The surface that this nanobody covers is a stretch of β-strand with helices alongside, where hydrophobic side chains and exposed backbone lie among charged residues. It belongs to a bacterial GIY-YIG domain-containing protein.

Target sequence: MVFFVYILQSLKDRSFYVGVSHNPEERLEKHNRPHKGYTGRKQPWVLVYTETFPTKTEALKRENFIKAQKSRVFIENLIKGSSAG

Starting nanobody: EVQLVESGGGLVQPGGSLRLSCAASGFTFSIYAMSWVRQAPGKGLEWIGRIVGIDFEKYNPSLKSLVTISRDNSKNTLYLQMNSLRAEDTATYYCAKVGFFDANDRNELANLKYWGQGTTVTVSS

Predicted complex (target, then binder):
């Protein structure tokens, strides 16, 4: 089983959400269903980044690293640099 | 369910320009990344690029100067603008819904879940 660090972008206010899951598409759909809380107030969300890890521990370390940067520009650069070119 | 229908292909002269369209239905278009892919006759698939979120476009480096991808979420439509076309750009062009894109995976094609039927572009020389 592989784990993903994923990043969502809010189409409402362009804010980002960083999470870990084995199924980012399922999580995207859940975040876009009506619900209360942070992600429910900022719908709709778009999946803008995924990064694969062989273990949950490695994915959680990466998630924490990304969040610790506290930097929109850092996240934007991840998204821009996630493929060749 | 998921349907992607490309249009706008045809015959164009070398040096010309063409804009392809992809009409999407059966899913919430605005929240998914979309890609363009092409296949020249007798060749393998070539990833052209993708568009994700707001202002995040990525392109195959060998095609970056020739193409621009855009979308109109209000019309559920993806676009591919091609300029300075050459005979080697003759191909069937497909739009595709991206399932996952992975920062560690250089194979952008492996992450494409649903494909359109394609539209054919012929650049006559």
């Amino acid at each position: 089983m592989v784990f993903f660090v994923y990043i969502l972008q809010s189409l409402k206010d362009r804010s980002f959400y960083v999470g870990v899951s084995h199924n980012p598409e399922e999580r995207l759909e859940k975040h876009n269903r009506p619900h209360k809380g942070y992600t429910g107030r900022k719908q709709p969300w778009v999946l803008v980044y995924t990064e694969t890890f062989p273990t949950k521990t490695e994915a959680l370390k990466r998630e924490n690293f990304i969040k610790a940067q506290k930097s929109r520009v850092f996240i934007e650069n991840l998204i821009k640099g996630s493929s060749a070119g | 369910e998921v349907q992607l229908v490309e249009s706008g292909g045809g015959l164009v002269q070398p040096g010309g320009s063409l804009r392809l369209s992809c009409a999407a239905s059966g899913f919430t278009f605005s929240i998914y990344a979309m890609s363009w892919v092409r296949q020249a006759p007798g060749k393998g698939l070539e990833w052209i690029g993708r568009i994700v979120g707001i202002d995040f476009e990525k392109y195959n480096p060998s095609l970056k100067s020739l193409v621009t991808i855009s979308r109109d979420n209000s019309k559920n439509t993806l676009y591919l603008q091609m300029n300075s076309l050459r005979a080697e750009d003759t191909a069937t062009y497909y739009c595709a819904k991206v399932g996952f894109f992975d920062a560690n995976d250089r194979n952008e094609l492996a992450n494409l879940k649903y494909w359109g039927q394609g539209t054919t572009v012929t650049v006559s020389s």

All structures and binding outcomes here are computed predictions, not measurements. Numbering runs sequentially along each chain, without an antibody scheme.

At the start, the binder's CDR1 meets the target helix bearing E25 and L28, CDR2 reaches target R14, V48 and I79, and CDR3 follows the target strand through T50 and T52. Each variant is built on, and compared with, the best design so far: the baseline. Substitutions are always in the binder.

Q: Does I54A make this nanobody a better binder?

A: No, it is predicted to be no different. In CDR2, I54 rests against target Q9, L11 and R14. Alanine keeps the R14 contact and the backbone hydrogen bond to Q9, suggesting that the extra bulk is dispensable.

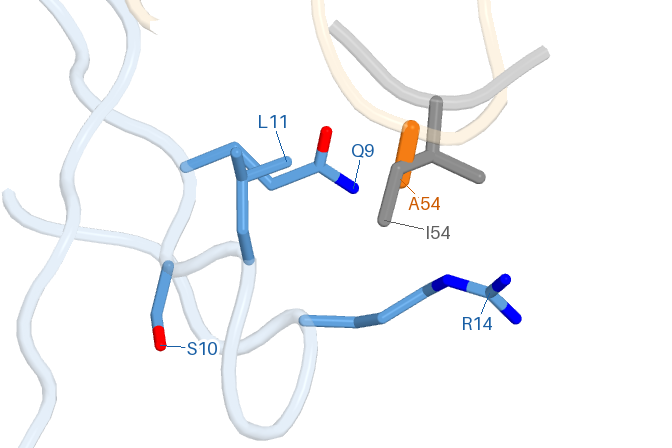
I54A beside target Q9, L11 and R14, with the old side chain gray, the new one orange and target residues blue. Throughout, dashed lines are the polar contacts of just the one model drawn; the text goes by what most predictions agree on, which may be fewer bonds.

Q: Is the interaction likely to be reinforced by V52D?

A: No, it is likely undermined severely. V52 in CDR2 touches target V48, and with aspartate the binder cannot be placed reliably. A charge beside that hydrophobic residue plausibly costs too much in these surroundings.

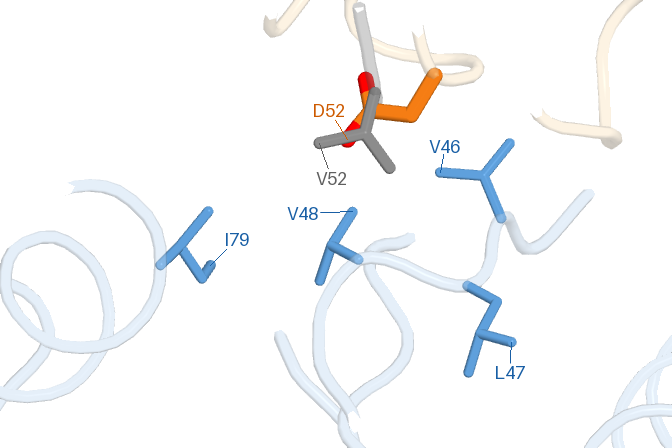
V52D near target V46, L47, V48 and I79.

Q: How would you describe the impact of D55T, Y59R, D102G and K113Y on binding?

A: Negative, most likely, and the binding geometry becomes uncertain. The substitutions remove the side chains that form salt bridges to target R14 (from D55) and E25 (from K113), and that hydrogen-bond to target T52 (from D102). Binder Y59 has no consistent contact to lose. Any of these changes could be responsible.

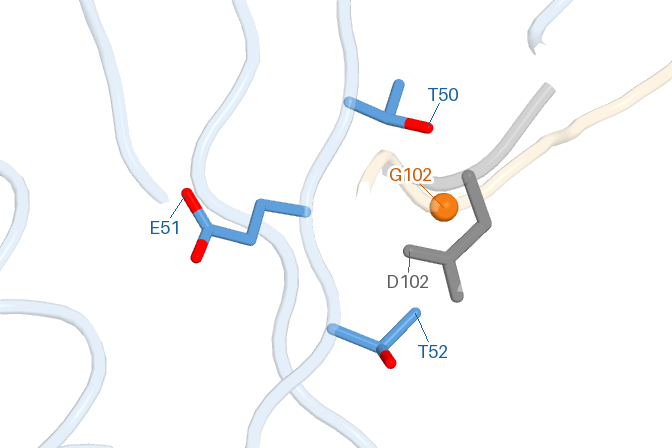
D102G beside target T50, E51 and T52.

Q: Is V52D with F56Y an upgrade over the baseline?

A: No, it is a large predicted downgrade, with no dependable model of the complex. F56 in CDR2 normally nestles among target F16, E76, I79 and K80. Since V52D alone also fares very badly, we cannot blame the tyrosine.

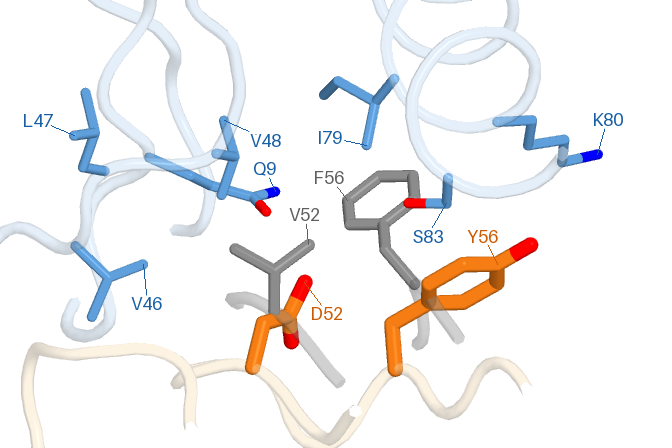
V52D and F56Y near target Q9, V48, I79 and K80.

Q: Does the F100P variant hold on to the target more tightly?

A: Seemingly not; its predicted grip stays similar. This CDR3 position trades contact with target P24 for E25, while binder D102 and N104 lose hydrogen bonds to the backbone of target T52. The aromatic ring appears unnecessary.

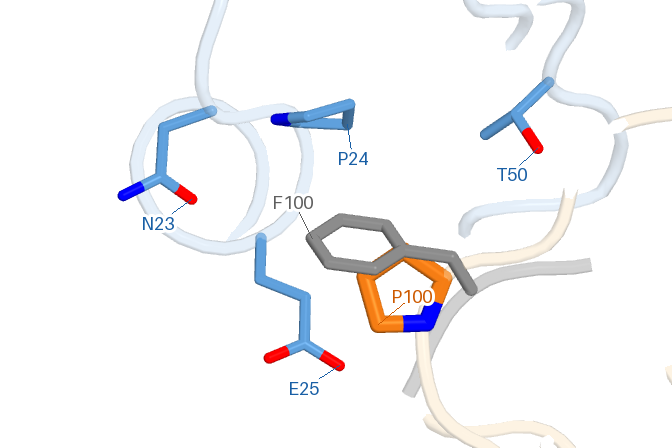
F100P beside target P24 and E25.

Q: How do I31V, V52I, D105Y and N111Y change affinity?

A: They are expected to leave it about unchanged. In CDR1, V31 keeps target W45 and exchanges L28 for V46. Binder I52 still touches target V48, and neither CDR3 position engages the target steadily, before or after. Conservative swaps and idle tyrosines seem to add little.

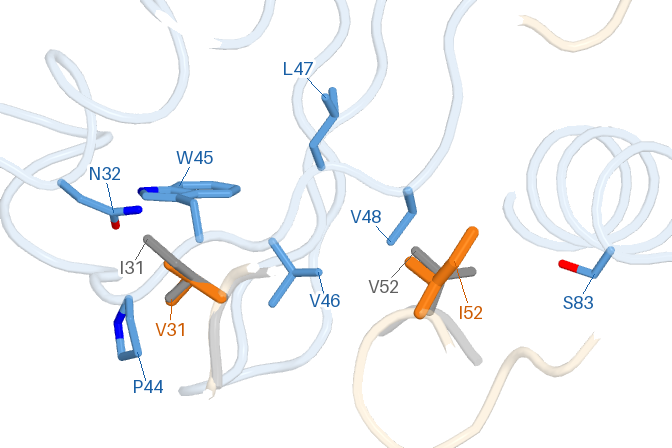
I31V and V52I near target W45, V46 and V48.

Q: Do I54G and F56Y make a better binder?

A: No, the prediction is about the same. Glycine only grazes target Q9, L11 and R14, giving up the backbone hydrogen bond. Tyrosine keeps target I79 but shifts from F16, E76 and K80 toward Q9 and V48. Gains and losses may cancel.

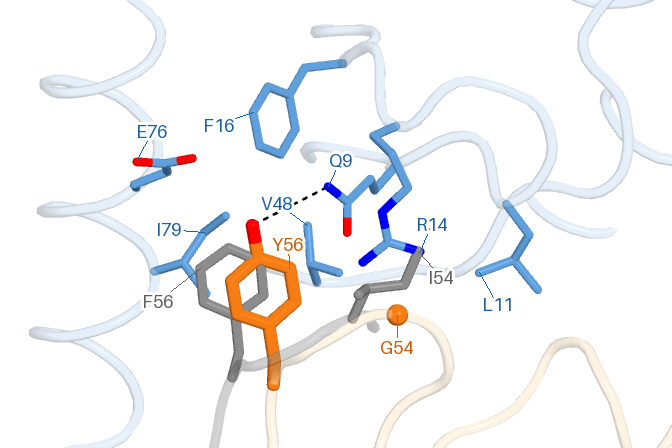
I54G and F56Y among target Q9, R14, V48 and I79.

Q: Are G99H and E108L likely to reinforce the interaction?

A: No, they likely leave the modelled binding as is. In CDR3, histidine hydrogen-bonds to target E25, which glycine hardly reaches, while leucine loses glutamate's faint contact with target S83 and A84. Binder I54 also loses its bond to target Q9, perhaps offsetting the gain. The starting design remains the baseline.

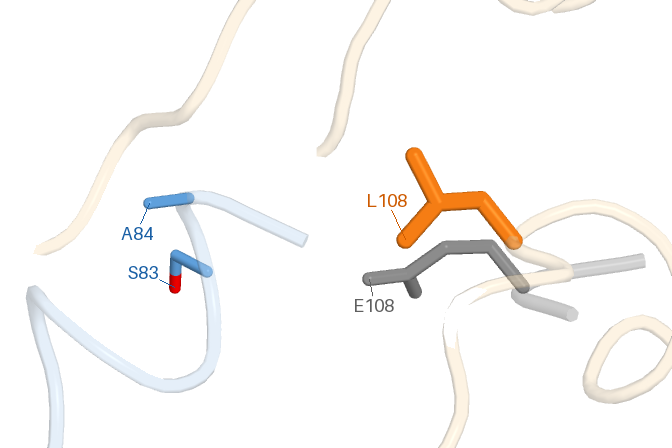
E108L near target S83 and A84.

Q: What is the impact of I31W and N104R on binding?

A: Strongly positive, by prediction. Where I31 touches target L28 and W45, tryptophan spreads across L28, E29 and N32 and makes a backbone hydrogen bond with L47. In CDR3, arginine keeps asparagine's bond to the backbone of target T52 and adds packing against E51 and F53, despite the like charge of target R62 nearby. Both larger side chains may help, though this variant cannot apportion the credit. Both enter the baseline.

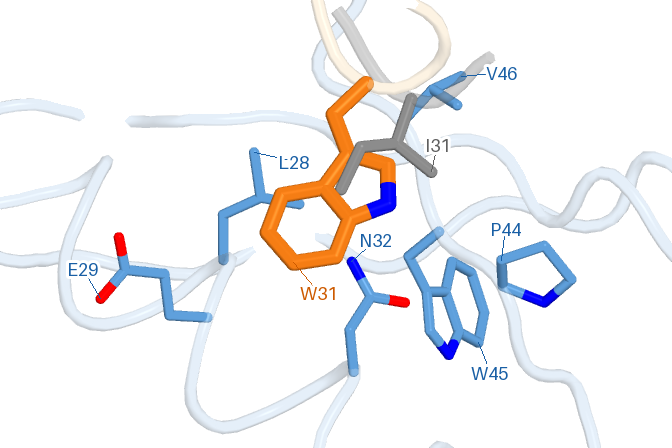
I31W beside target L28, E29, N32 and W45.

Q: Is I54A an upgrade over this baseline?

A: Yes, it is a predicted upgrade, and it is carried forward. Alanine again sheds packing against target Q9 and L11 while keeping the backbone bond and the R14 contact. This time, neighboring binder D55 gains a hydrogen bond to target Q9, which may explain why a previously neutral substitution now helps.

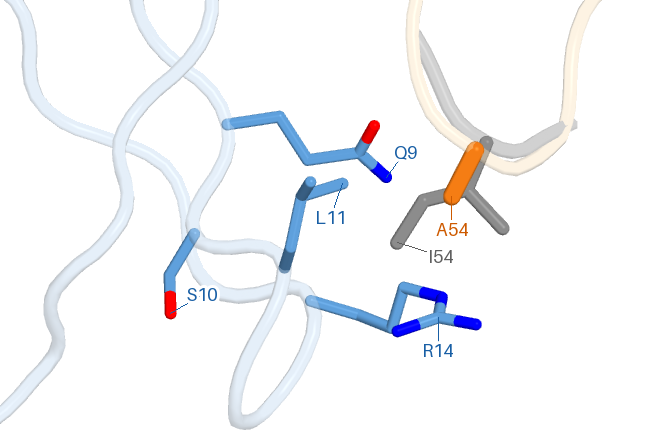
I54A near target Q9, S10, L11 and R14.

Q: Does the F100Y variant grip the target more tightly?

A: Seemingly not; its computed grip loosens. Binder F100 now touches target F4, P24, E25 and L47, and tyrosine loses L47. The backbone hydrogen bond between binder A103 and target T50 also disappears, so accommodating the hydroxyl may disturb CDR3's fit along the strand.

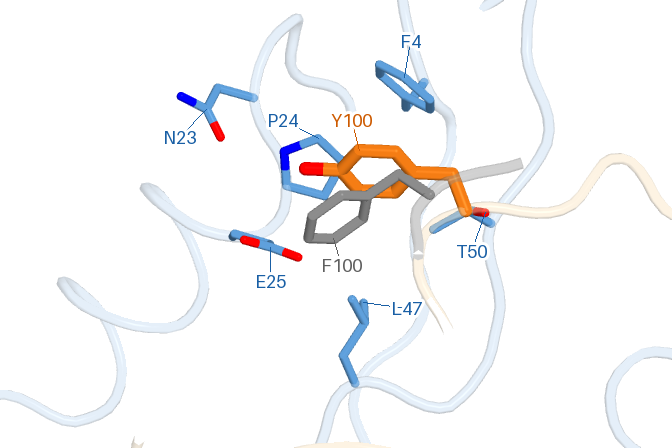
F100Y among target F4, P24, E25 and L47.

Q: How does the reversion R104N change affinity?

A: It sharply lowers predicted affinity. Asparagine merely brushes target E51, without arginine's packing on F53 or its bond to the T52 backbone. This isolates R104 as important, probably through its reach and its positive charge beside acidic E51.

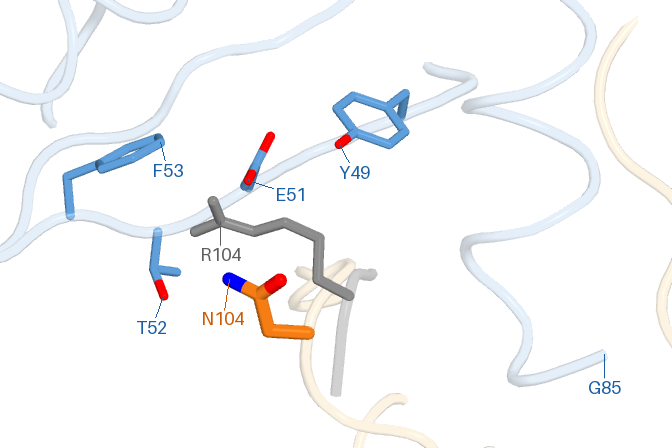
R104N beside target E51, T52 and F53.

Q: Does R104H make this a better binder?

A: No, a far worse one is predicted. Histidine still lies against target E51 and F53, and even hydrogen-bonds to E51, but loses the T52 backbone bond. Touching the same residues is apparently not enough for a shorter, mostly uncharged side chain. R104 stays.

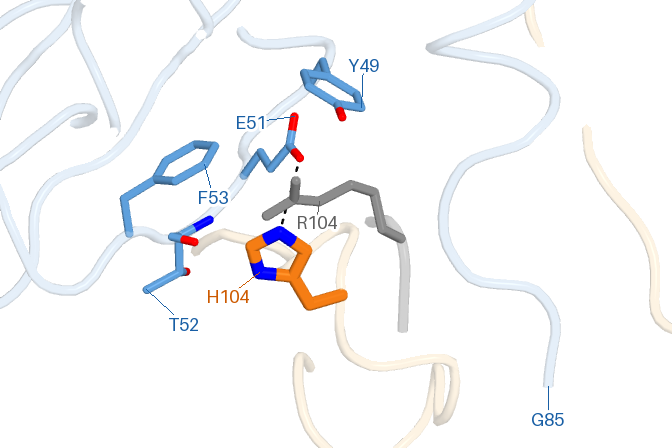
R104H beside target E51, T52 and F53.

Q: Is the interaction likely to be reinforced by F100P on the present baseline?

A: Yes, it is predicted to be reinforced, and proline joins the baseline. It keeps target F4, P24 and E25 but loses L47. At target E25, a salt bridge from binder K97 replaces a hydrogen bond from binder Y32. That exchange also occurs in poorer variants, so the contacts do not explain the gain. Proline may stiffen the loop in a suitable shape.

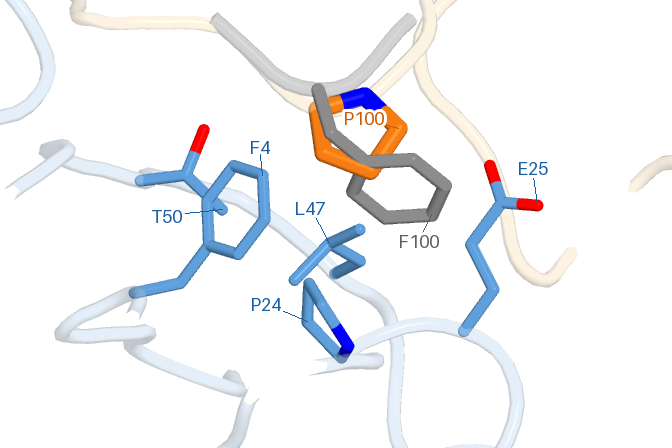
F100P among target F4, P24, E25 and L47.

Q: How would you describe the impact of D55E and F56L?

A: Negative for modelled binding, most likely. Glutamate keeps the salt bridge to target R14 but loses the hydrogen bond to Q9. Leucine retains target I79 while letting go of F16, E76 and K80, suggesting that it fills this patch less well than an aromatic ring. Either substitution could account for the decline.

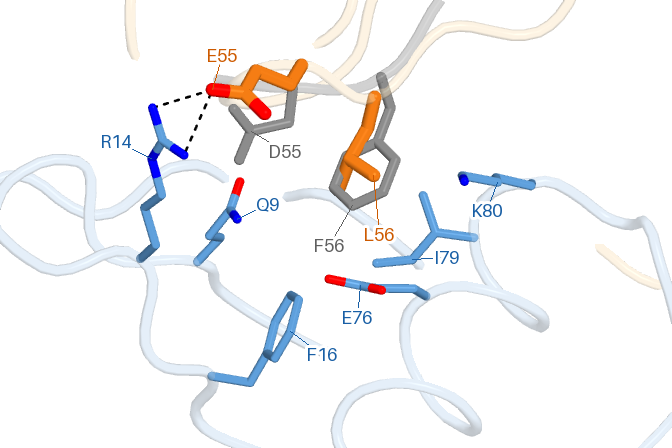
D55E and F56L near target Q9, R14, F16 and I79.

Q: Are S30M, V52D, F56Y and D105S together an upgrade over the baseline?

A: Yes, a predicted upgrade, and all are kept. In CDR1, methionine reaches target P44, whereas serine only skims L11 and V46. Binder Y56 leaves target F16 and E76, hydrogen-bonds to Q9, and rests against Q9, V48, I79 and K80. Binder A54 moves its backbone bond from target Q9 to R14, and position 105 still makes no lasting contact.

Binder D52 touches target V48 as valine does. Its earlier penalty, seen even alongside F56Y, therefore seems to depend on the rest of the binder. The contacts do not reveal what makes it tolerable now, or whether it helps.

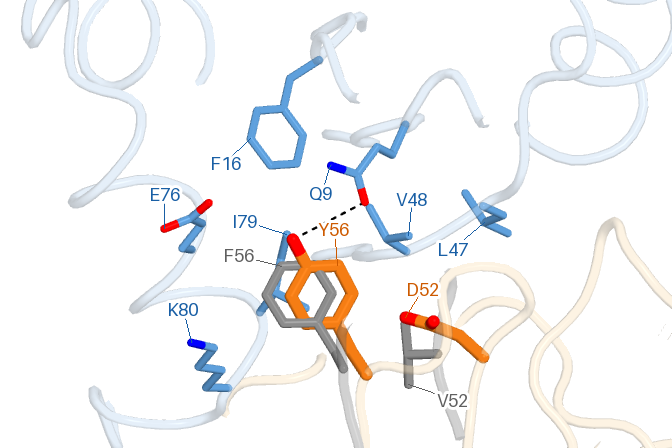
V52D and F56Y near target Q9, V48, I79 and K80.

That variant is the best overall and is predicted to bind far better than the start. It carries S30M, I31W, V52D, I54A, F56Y, F100P, N104R and D105S.

Final nanobody: EVQLVESGGGLVQPGGSLRLSCAASGFTFMWYAMSWVRQAPGKGLEWIGRIDGADYEKYNPSLKSLVTISRDNSKNTLYLQMNSLRAEDTATYYCAKVGPFDARSRNELANLKYWGQGTTVTVSS

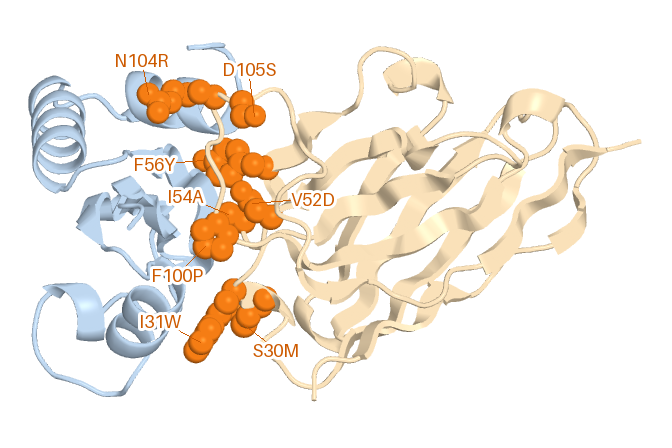
The final complex, with the target pale blue, the binder pale orange and side chains that differ from the start as orange spheres.

For this target, the predictions favor a CDR3 whose residues 101 to 104 hydrogen-bond along target T50 and T52. The clearest preference is for long, positively charged arginine at binder 104, against target E51 and F53. At the helix, the favored design lays W31 across target L28, E29 and N32, sets P100 by target P24, and pairs K97 and K113 with target E25, although W31 and the lysines are never tested alone. In CDR2, the predictions favor small alanine at 54 and, less certainly, an aromatic ring at 56 against target I79 and K80.

They argue against asparagine or histidine at binder 104, tyrosine at 100, and stripping away several polar contacts at once. Aspartate at 52 remains a risk beside target V48, and, like A54 and P100, needs judging within the particular binder that carries it.